The target is a phage tail terminator family protein from Clostridium.

Target sequence: MTISEMISAITRKIKDKYPEVTVYKDKVKQGFKTPCFFVTCLNAEQNKVGRDKYDREYLFNVRFHMKEPDRVELLVKGEELQELLQEVRKDKELLRGKELKYEIVDDILQFFASYKQGFIKVEDRGPLMESLDIREGVN

Starting nanobody, numbered sequentially along the chain: QVQLQESGGGLVQPGGSLRLSCAASGTFSRNHVAGWYRQAPGKERELVASILSSGTRVYAESVEGRFTISRDNVKNTLYLQMNSLKPEDTAMYYCRDSRSNSWGQGTQVTVSS

Structure prediction before any mutation:
Amino acid sequence: MTISEMISAITRKIKDKYPEVTVYKDKVKQGFKTPCFFVTCLNAEQNKVGRDKYDREYLFNVRFHMKEPDRVELLVKGEELQELLQEVRKDKELLRGKELKYEIVDDILQFFASYKQGFIKVEDRGPLMESLDIREGVN
Amino acid sequence: QVQLQESGGGLVQPGGSLRLSCAASGTFSRNHVAGWYRQAPGKERELVASILSSGTRVYAESVEGRFTISRDNVKNTLYLQMNSLKPEDTAMYYCRDSRSNSWGQGTQVTVSS
């Protein structure tokens, strides 16, 4: 699952839960509406964990802005996001959220979640395998 | 998805009490966020009270000390005990479970003499 696919999966879950709230995928702002969410990927790491096995870890941030900020509503929203974003799905692939947490900074809810995905890189060495094949979610 | 049904609303005089109920299809999980919201005509829906995943209860400032949220996992029911009701509490009241993506029908509370 790519970063773009993960952003789309997170955004879809948020839109399904909060259909009256606008969701922005980019940091570019042009008179953004409130209430709203912003969904961004903060960083991505890849680590080798075996001969041909890799882990890729993504850190996402979800911000929530209220028109008139209220701390209790922001707290409840943060708790709801922890449950909503415990898992993200694309087709048959499921990624579980890790280190889900939130904080309120300057009357804005800041939600964080990491998702880890394992994959295998296969090098093509023969006439029948002339391309690199990368499969997501394989251990 | 969990299906929710609100009940217990009605017409009551100022200073009176009502107890709202929210029955859920399936089994309540003790770890799910659940709460009550209200919407007066022409206004945005607002949070009234919630039970967080930790079990902590939180209330809107306007109802703190007058309303009490509770949950009965045996009956799969969320409650809102509303005491010392005021005309400004008049609204359609909705329950919400964090697992539901839709709002229920709500139950009308009208506080008038």

All structures, and all gains, losses and ties in binding, are computed rather than measured.

## Mutant 1

Following H32R+L52S+R99Y+S100M, the nanobody is predicted to bind far more weakly. In the starting design, H32 in CDR1 hydrogen-bonds to target E83, L52 in CDR2 rests against target V76 and E79, and R99 and S100 in CDR3 lie by target K17. The mutant cannot be placed reliably, so no one substitution can be blamed. The starting design remains the incumbent.

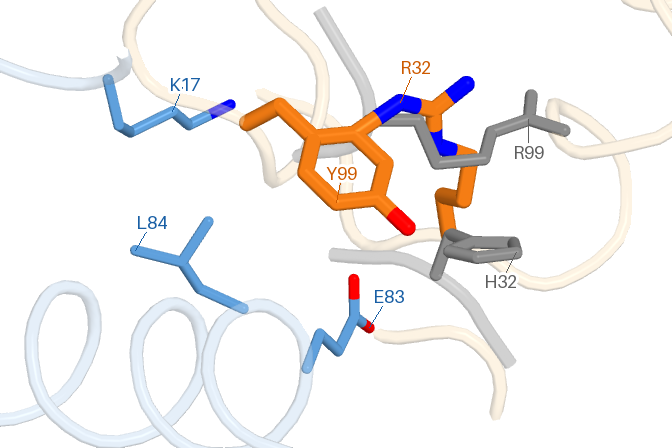
R99Y and H32R overlaid on the earlier pose near target K17 and E83, with old side chains gray, new ones orange and target residues blue. In every panel, a dashed line is a polar contact in that particular model; the text goes by what most predictions agree on, which may be fewer bonds.

## Mutant 2

With S98N, predicted binding improves. The CDR3 serine hydrogen-bonds to target E83 and, through its backbone, to target K17. Asparagine keeps these bonds, adds others to K17 and the backbone of target E80, and packs against both glutamates. Its longer amide, both donor and acceptor, seems to suit this mix of charges, although binder L52 loses touch with target V76. S98N is carried forward.

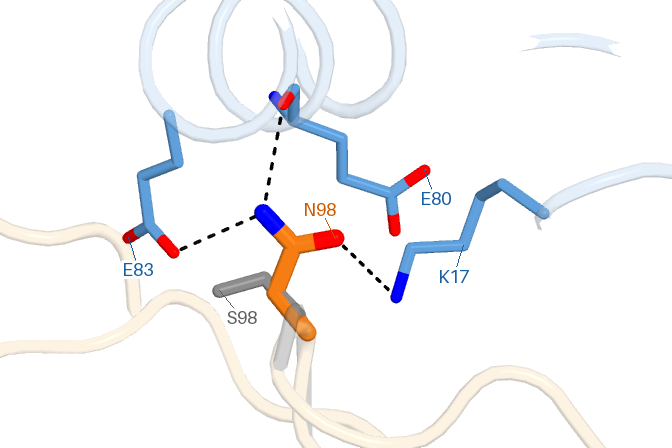
S98N with target K17, E80 and E83.

## Mutant 3

Following N31Y+R99I+S100T+N101Y, the modelled complex is far less stable. In the incumbent, N31 grazes target E83, R99 and S100 meet target K17, and N101 lies against target D16 and K17. Bulkier side chains may crowd this polar patch, but no dependable structure emerges to test the idea.

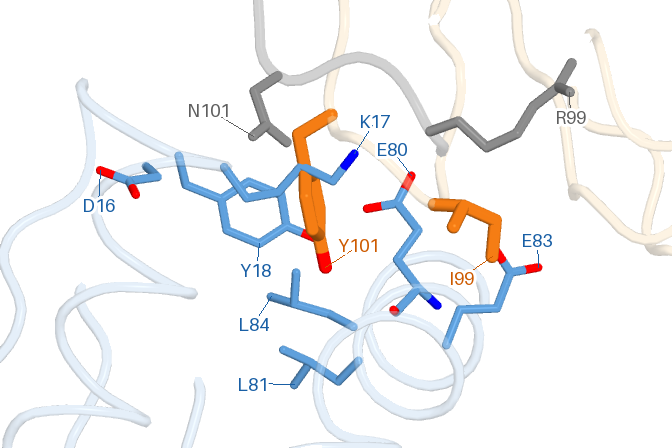
N101Y and R99I on the earlier pose, near target D16, K17 and E83.

## Mutant 4

With H32K+V33I+R57P+R99T, the binder is predicted to hold the target more firmly. Where R99 only brushes target K17, T99 makes a backbone hydrogen bond to it, and also bonds to and packs against target E83. Binder R96 gains a salt bridge with target E80, and N98 a hydrogen bond to the same glutamate.

In CDR1, positions 32 and 33 give up their hydrogen bonds to E83, though I33 still covers target E79, E80 and E83. Some packing on target V76 is lost, and position 57 makes no lasting contact before or after. The new bonds point to CDR3, but this mutant cannot apportion credit. All four substitutions enter the incumbent.

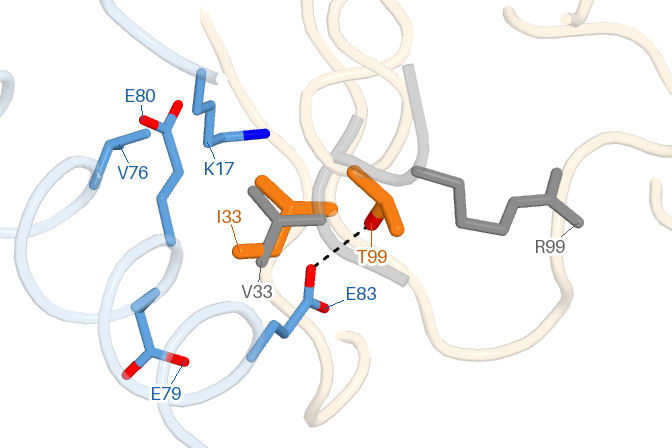
V33I and R99T with target K17, E79, E80 and E83.

## Mutant 5

The I33L mutant, modelled with the target, appears to be a weaker binder. Leucine keeps the CDR1 contact with target E79 and E80 but loses E83, while binder S53 shifts its hydrogen bonding from E83 to E79. Since the side chains are isomers, shape is the likely cause: isoleucine branches nearer the backbone and may fit the helix better. I33 stays.

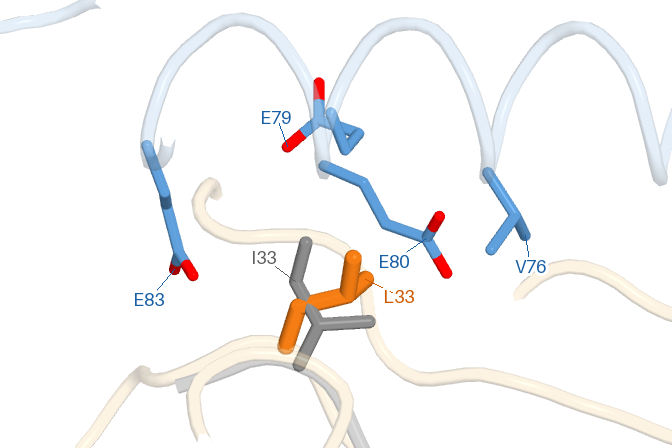
I33L with target E79, E80 and E83.

## Mutant 6

Following V58F+Y59I+N98W+T99Y, the nanobody is expected to bind much more weakly. The incumbent's V58 and Y59 sit by target V72, while N98 and T99 hydrogen-bond to target E80 and E83. Large rings probably cannot reproduce those close polar contacts, though the mutant has no trustworthy pose to confirm it.

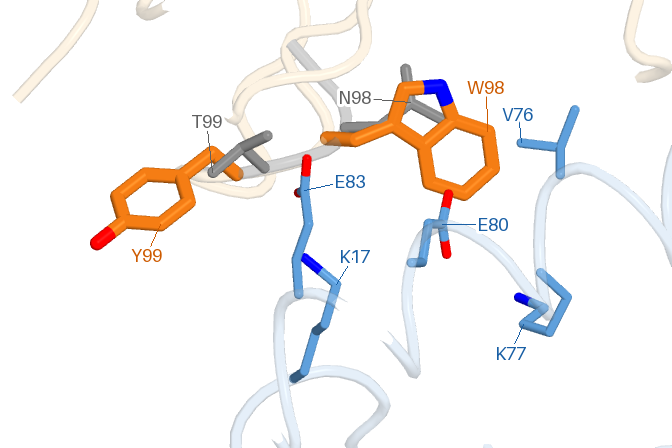
N98W and T99Y on the earlier pose, near target K17, E80 and E83.

## Mutant 7

With S50P, computed binding is essentially unaffected. The CDR2 serine scarcely reaches target V76, whereas proline's nonpolar ring lies against both V72 and V76. Hydrogen bonds also shift: binder N101 gains one to target K17, L47 loses one to target E73, and S53 trades target E83 for E79. Gains and losses apparently cancel, and the incumbent stands.

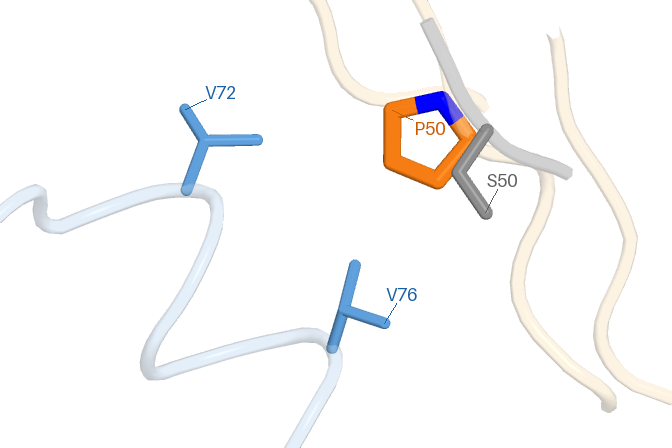
S50P with target V72 and V76.

## Mutant 8

Following I33D+L52F+R96P+N101T, the predicted complex is much less stable. No clear binding geometry survives, so the causes are conjectural. Aspartate brings negative charge to where I33 meets target E79, E80 and E83, and proline cannot keep R96's salt bridge with E80. The other substitutions alter residues touching target E79 and K17.

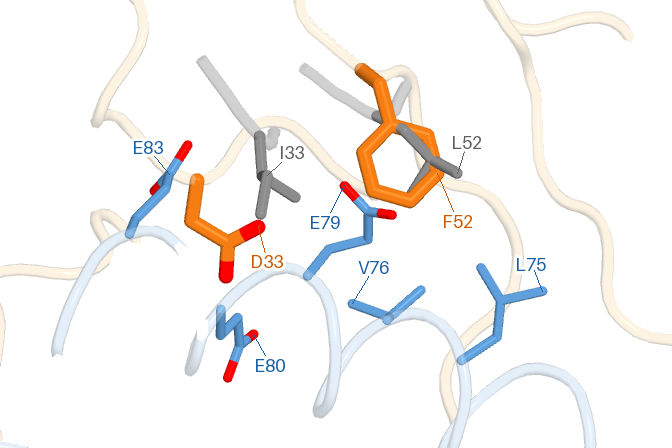
I33D and L52F on the earlier pose, near target E79, E80 and E83.

## Mutant 9

With R30L+S53R+N98S+T99R, the modelled binder holds the target far less firmly. Positions 98 and 99 revert to their starting residues: S98 bonds to target E83 instead of E80, and R99 merely skims target K17 and E83. Binder R96 now sits near the like charge of K17. R53 exchanges serine's bond to E83 for contact with target E79, and position 30 stays off the interface. Disruption of the CDR3 network is a plausible cause, though not isolated here.

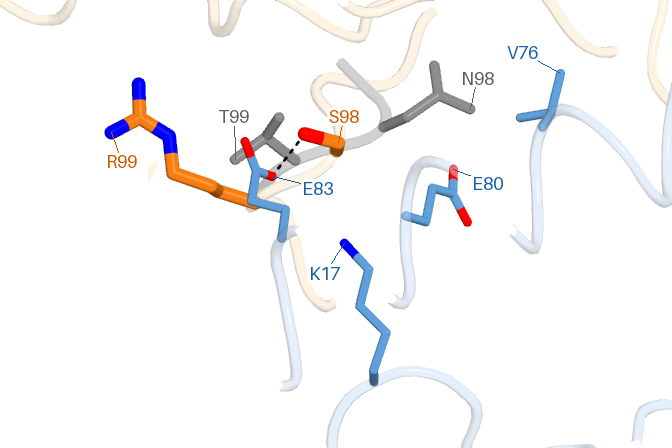
N98S and T99R with target K17, E80 and E83.

## Mutant 10

Modelled with the target, the V58Q mutant seems a far weaker binder. Valine in CDR2 makes a hydrophobic contact with target V72. A longer, polar glutamine may fit poorly in this incumbent, but the mutant finds no convincing pose, leaving the reason uncertain.

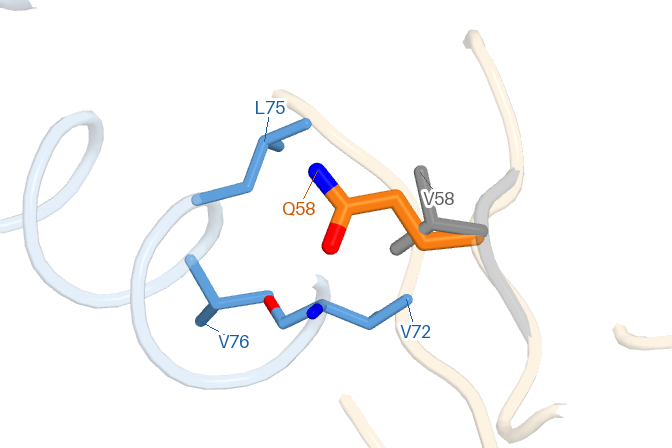
V58Q on the earlier pose, near target V72, L75 and V76.

## Mutant 11

Following N98K, the nanobody is predicted to bind far more weakly. Lysine might seem a natural partner for target E80, to which N98 hydrogen-bonds, but this position also adjoins target K17. Excess length, charge repulsion or loss of the amide could each matter, and no reliable structure distinguishes them.

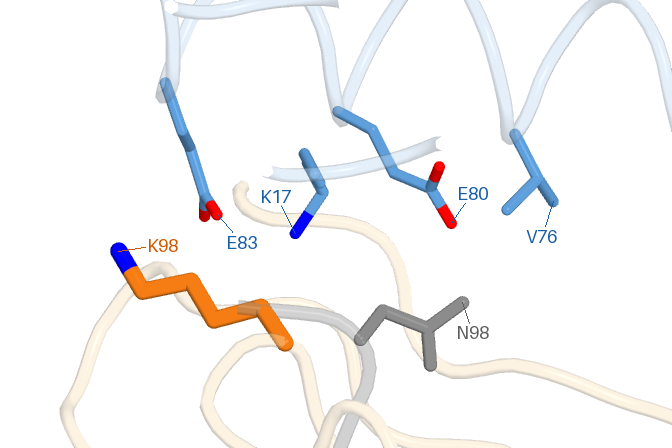
N98K on the earlier pose, near target K17, E80 and E83.

## Mutant 12

With S53P+V58R+N98D+T99E, predicted binding suffers severely. The mutant's placement is unresolved, but acids at 98 and 99 would face target E80 and E83, probably turning hydrogen bonds into repulsion. Proline also removes the S53 hydroxyl that bonds to E83, and arginine brings charge beside target V72.

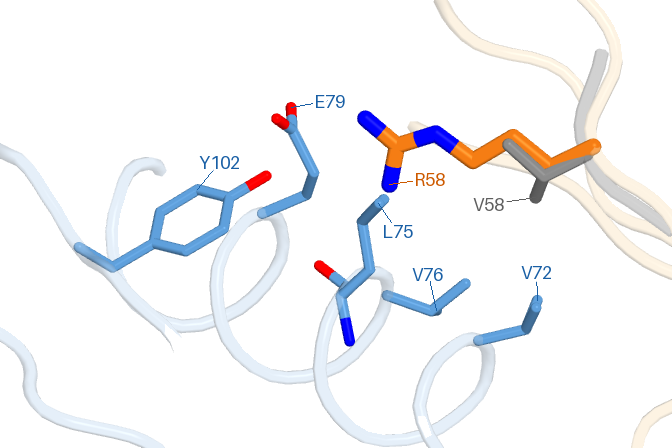
V58R on the earlier pose, near target V72, L75 and V76.

## Mutant 13

Following S53G, the modelled complex is about equally stable. The serine's hydrogen bond to target E83 gives way to a backbone bond from glycine to target E79. This CDR2 hydroxyl therefore looks dispensable, but removing it brings no clear gain, and S53 is retained.

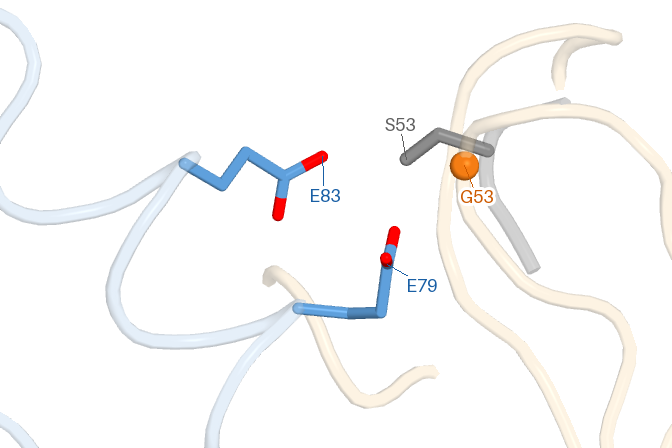
S53G with target E79 and E83.

## Mutant 14

With S53T+Y59F+N98I+T99P, the binder is expected to hold the target much less firmly. The CDR2 substitutions are conservative. In CDR3, however, neither new side chain can hydrogen-bond to target E80 or E83, and proline constrains a backbone that bonds to target K17. These are likely liabilities, although no credible pose shows their effect.

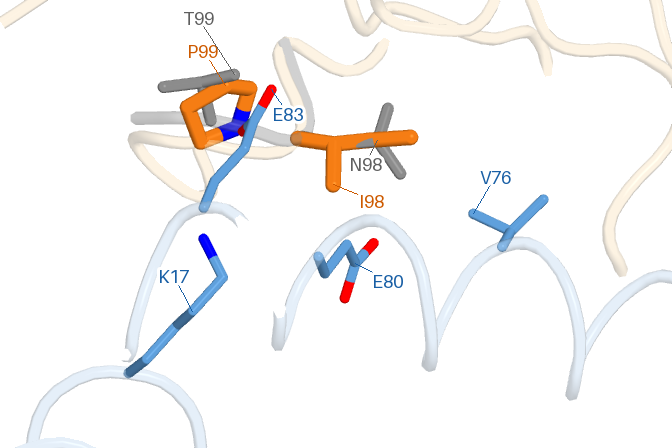
N98I and T99P on the earlier pose, near target K17, E80 and E83.

## Mutant 15

The R30L+S50P+S54D+V58Q mutant, modelled with the target, appears to be a stronger binder. P50 settles against target V72 and V76, and Q58 extends valine's contact with V72 to target L75. Positions 30 and 54 have no persistent contacts before or after. Binder S53 moves from target E83 to E79 and N101 gains a bond to target K17, while I33 loses target E80 and L47 its bond to target E73.

Alone, S50P is neutral and V58Q strongly unfavorable, so the benefit depends on context. Proline may help seat the glutamine, but the contacts do not establish this. All four substitutions join the incumbent.

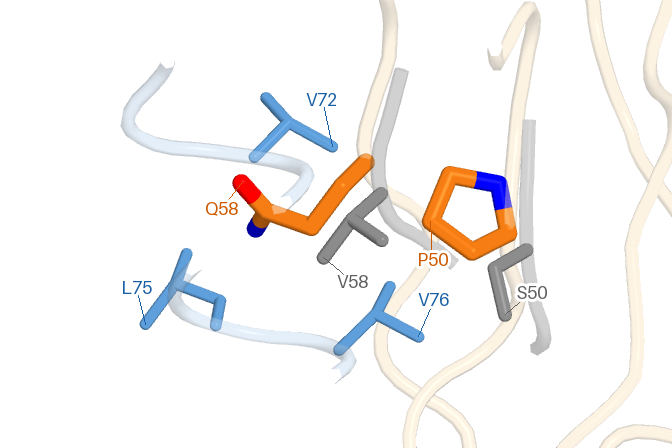
V58Q and S50P with target V72, L75 and V76.

## Mutant 16

Following K32R+Y59N+R96L+N101H, the nanobody is computed to bind far more weakly. K32 and Y59 are marginal contacts in the incumbent, whereas R96 pairs with target E80 and N101 hydrogen-bonds to target K17. Suspicion falls on the CDR3 substitutions, though the mutant yields no settled pose.

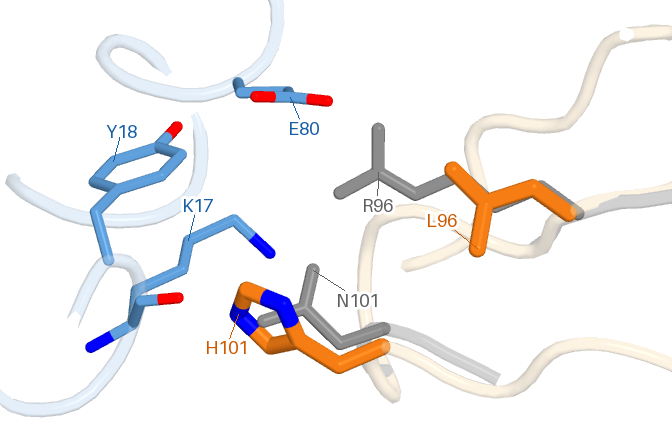
N101H and R96L on the earlier pose, near target K17, Y18 and E80.

## Mutant 17

With T99R, predicted binding suffers sharply. Arginine keeps the backbone bond to target K17 but loses threonine's hydrogen bond and packing with target E83. Binder I33 also loses E83, and R96 comes near the positive K17. A compact hydroxyl seems to serve this glutamate better than a long side chain of opposite charge. T99 stays.

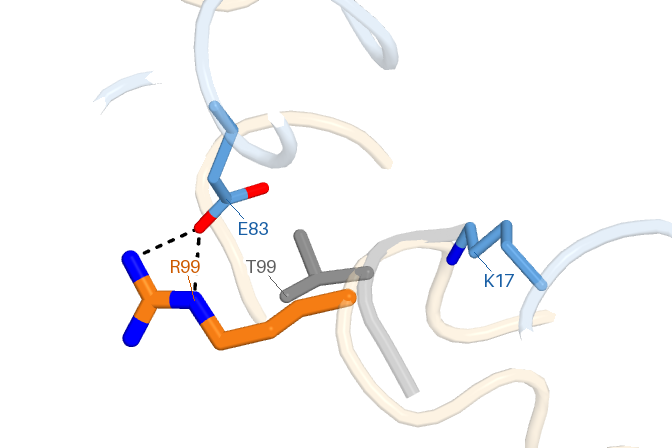
T99R with target K17 and E83.

## Mutant 18

Following N98G, the modelled complex is less stable. Glycine preserves the backbone bond to target K17 but has no side chain to engage target E80. Binder I33 regains E80, yet N101 loses a bond to K17 and R96 approaches that lysine. The asparagine may thus organize its neighbors too, and it is kept.

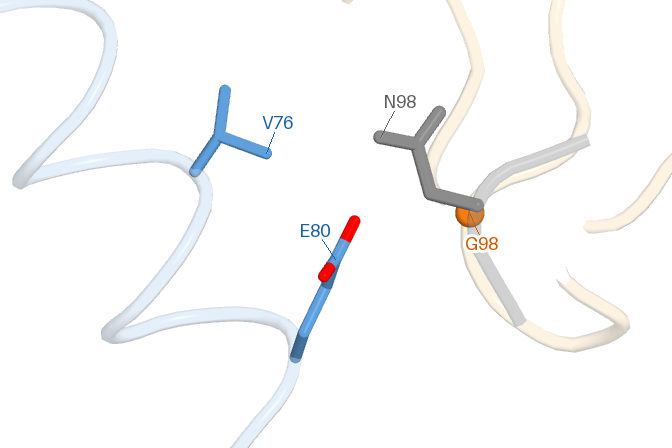
N98G with target V76 and E80.

## What the target favors

The best design is mutant 15, predicted to bind far better than the start. It carries R30L+H32K+V33I+S50P+S54D+R57P+V58Q+S98N+R99T.

Final sequence: QVQLQESGGGLVQPGGSLRLSCAASGTFSLNKIAGWYRQAPGKERELVAPILSDGTPQYAESVEGRFTISRDNVKNTLYLQMNSLKPEDTAMYYCRDNTSNSWGQGTQVTVSS

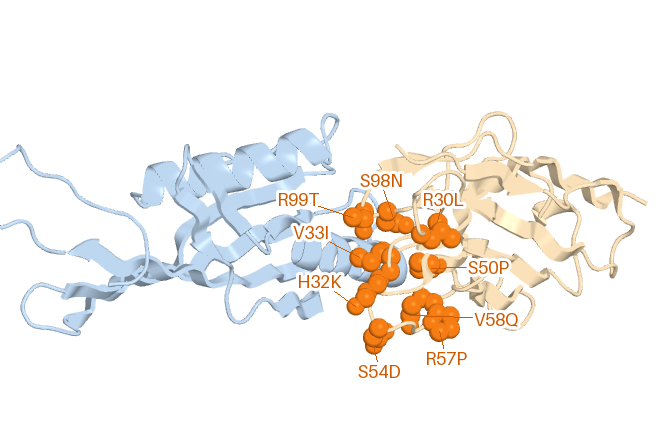
The final complex, with the target pale blue, the binder pale orange and side chains that differ from the start as orange spheres.

The predictions favor a polar CDR3 fitted to target K17, E80 and E83: arginine at 96 for the salt bridge, asparagine at 98 and threonine at 99 for close hydrogen bonds, and asparagine at 101 beside the lysine. Single substitutions support the choices at 98 and 99, while those at 96 and 101 rest on contacts and combined mutants.

Along the target helix, the models favor close packing, with binder I33 over E79 and E83, L52 against E79, and framework L47 with P50 and Q58 around the hydrophobic patch of V72, L75 and V76. Q58 is favored only with its accompanying substitutions, and position 53 accepts serine or glycine.

The predictions discourage lysine or glycine at 98, arginine at 99 and leucine at 33. Less certainly, they disfavor acids facing the target's glutamates and bulky or nonpolar replacements in CDR3. Although this surface is acidic, side-chain length and hydrogen-bond geometry appear to matter more than added positive charge.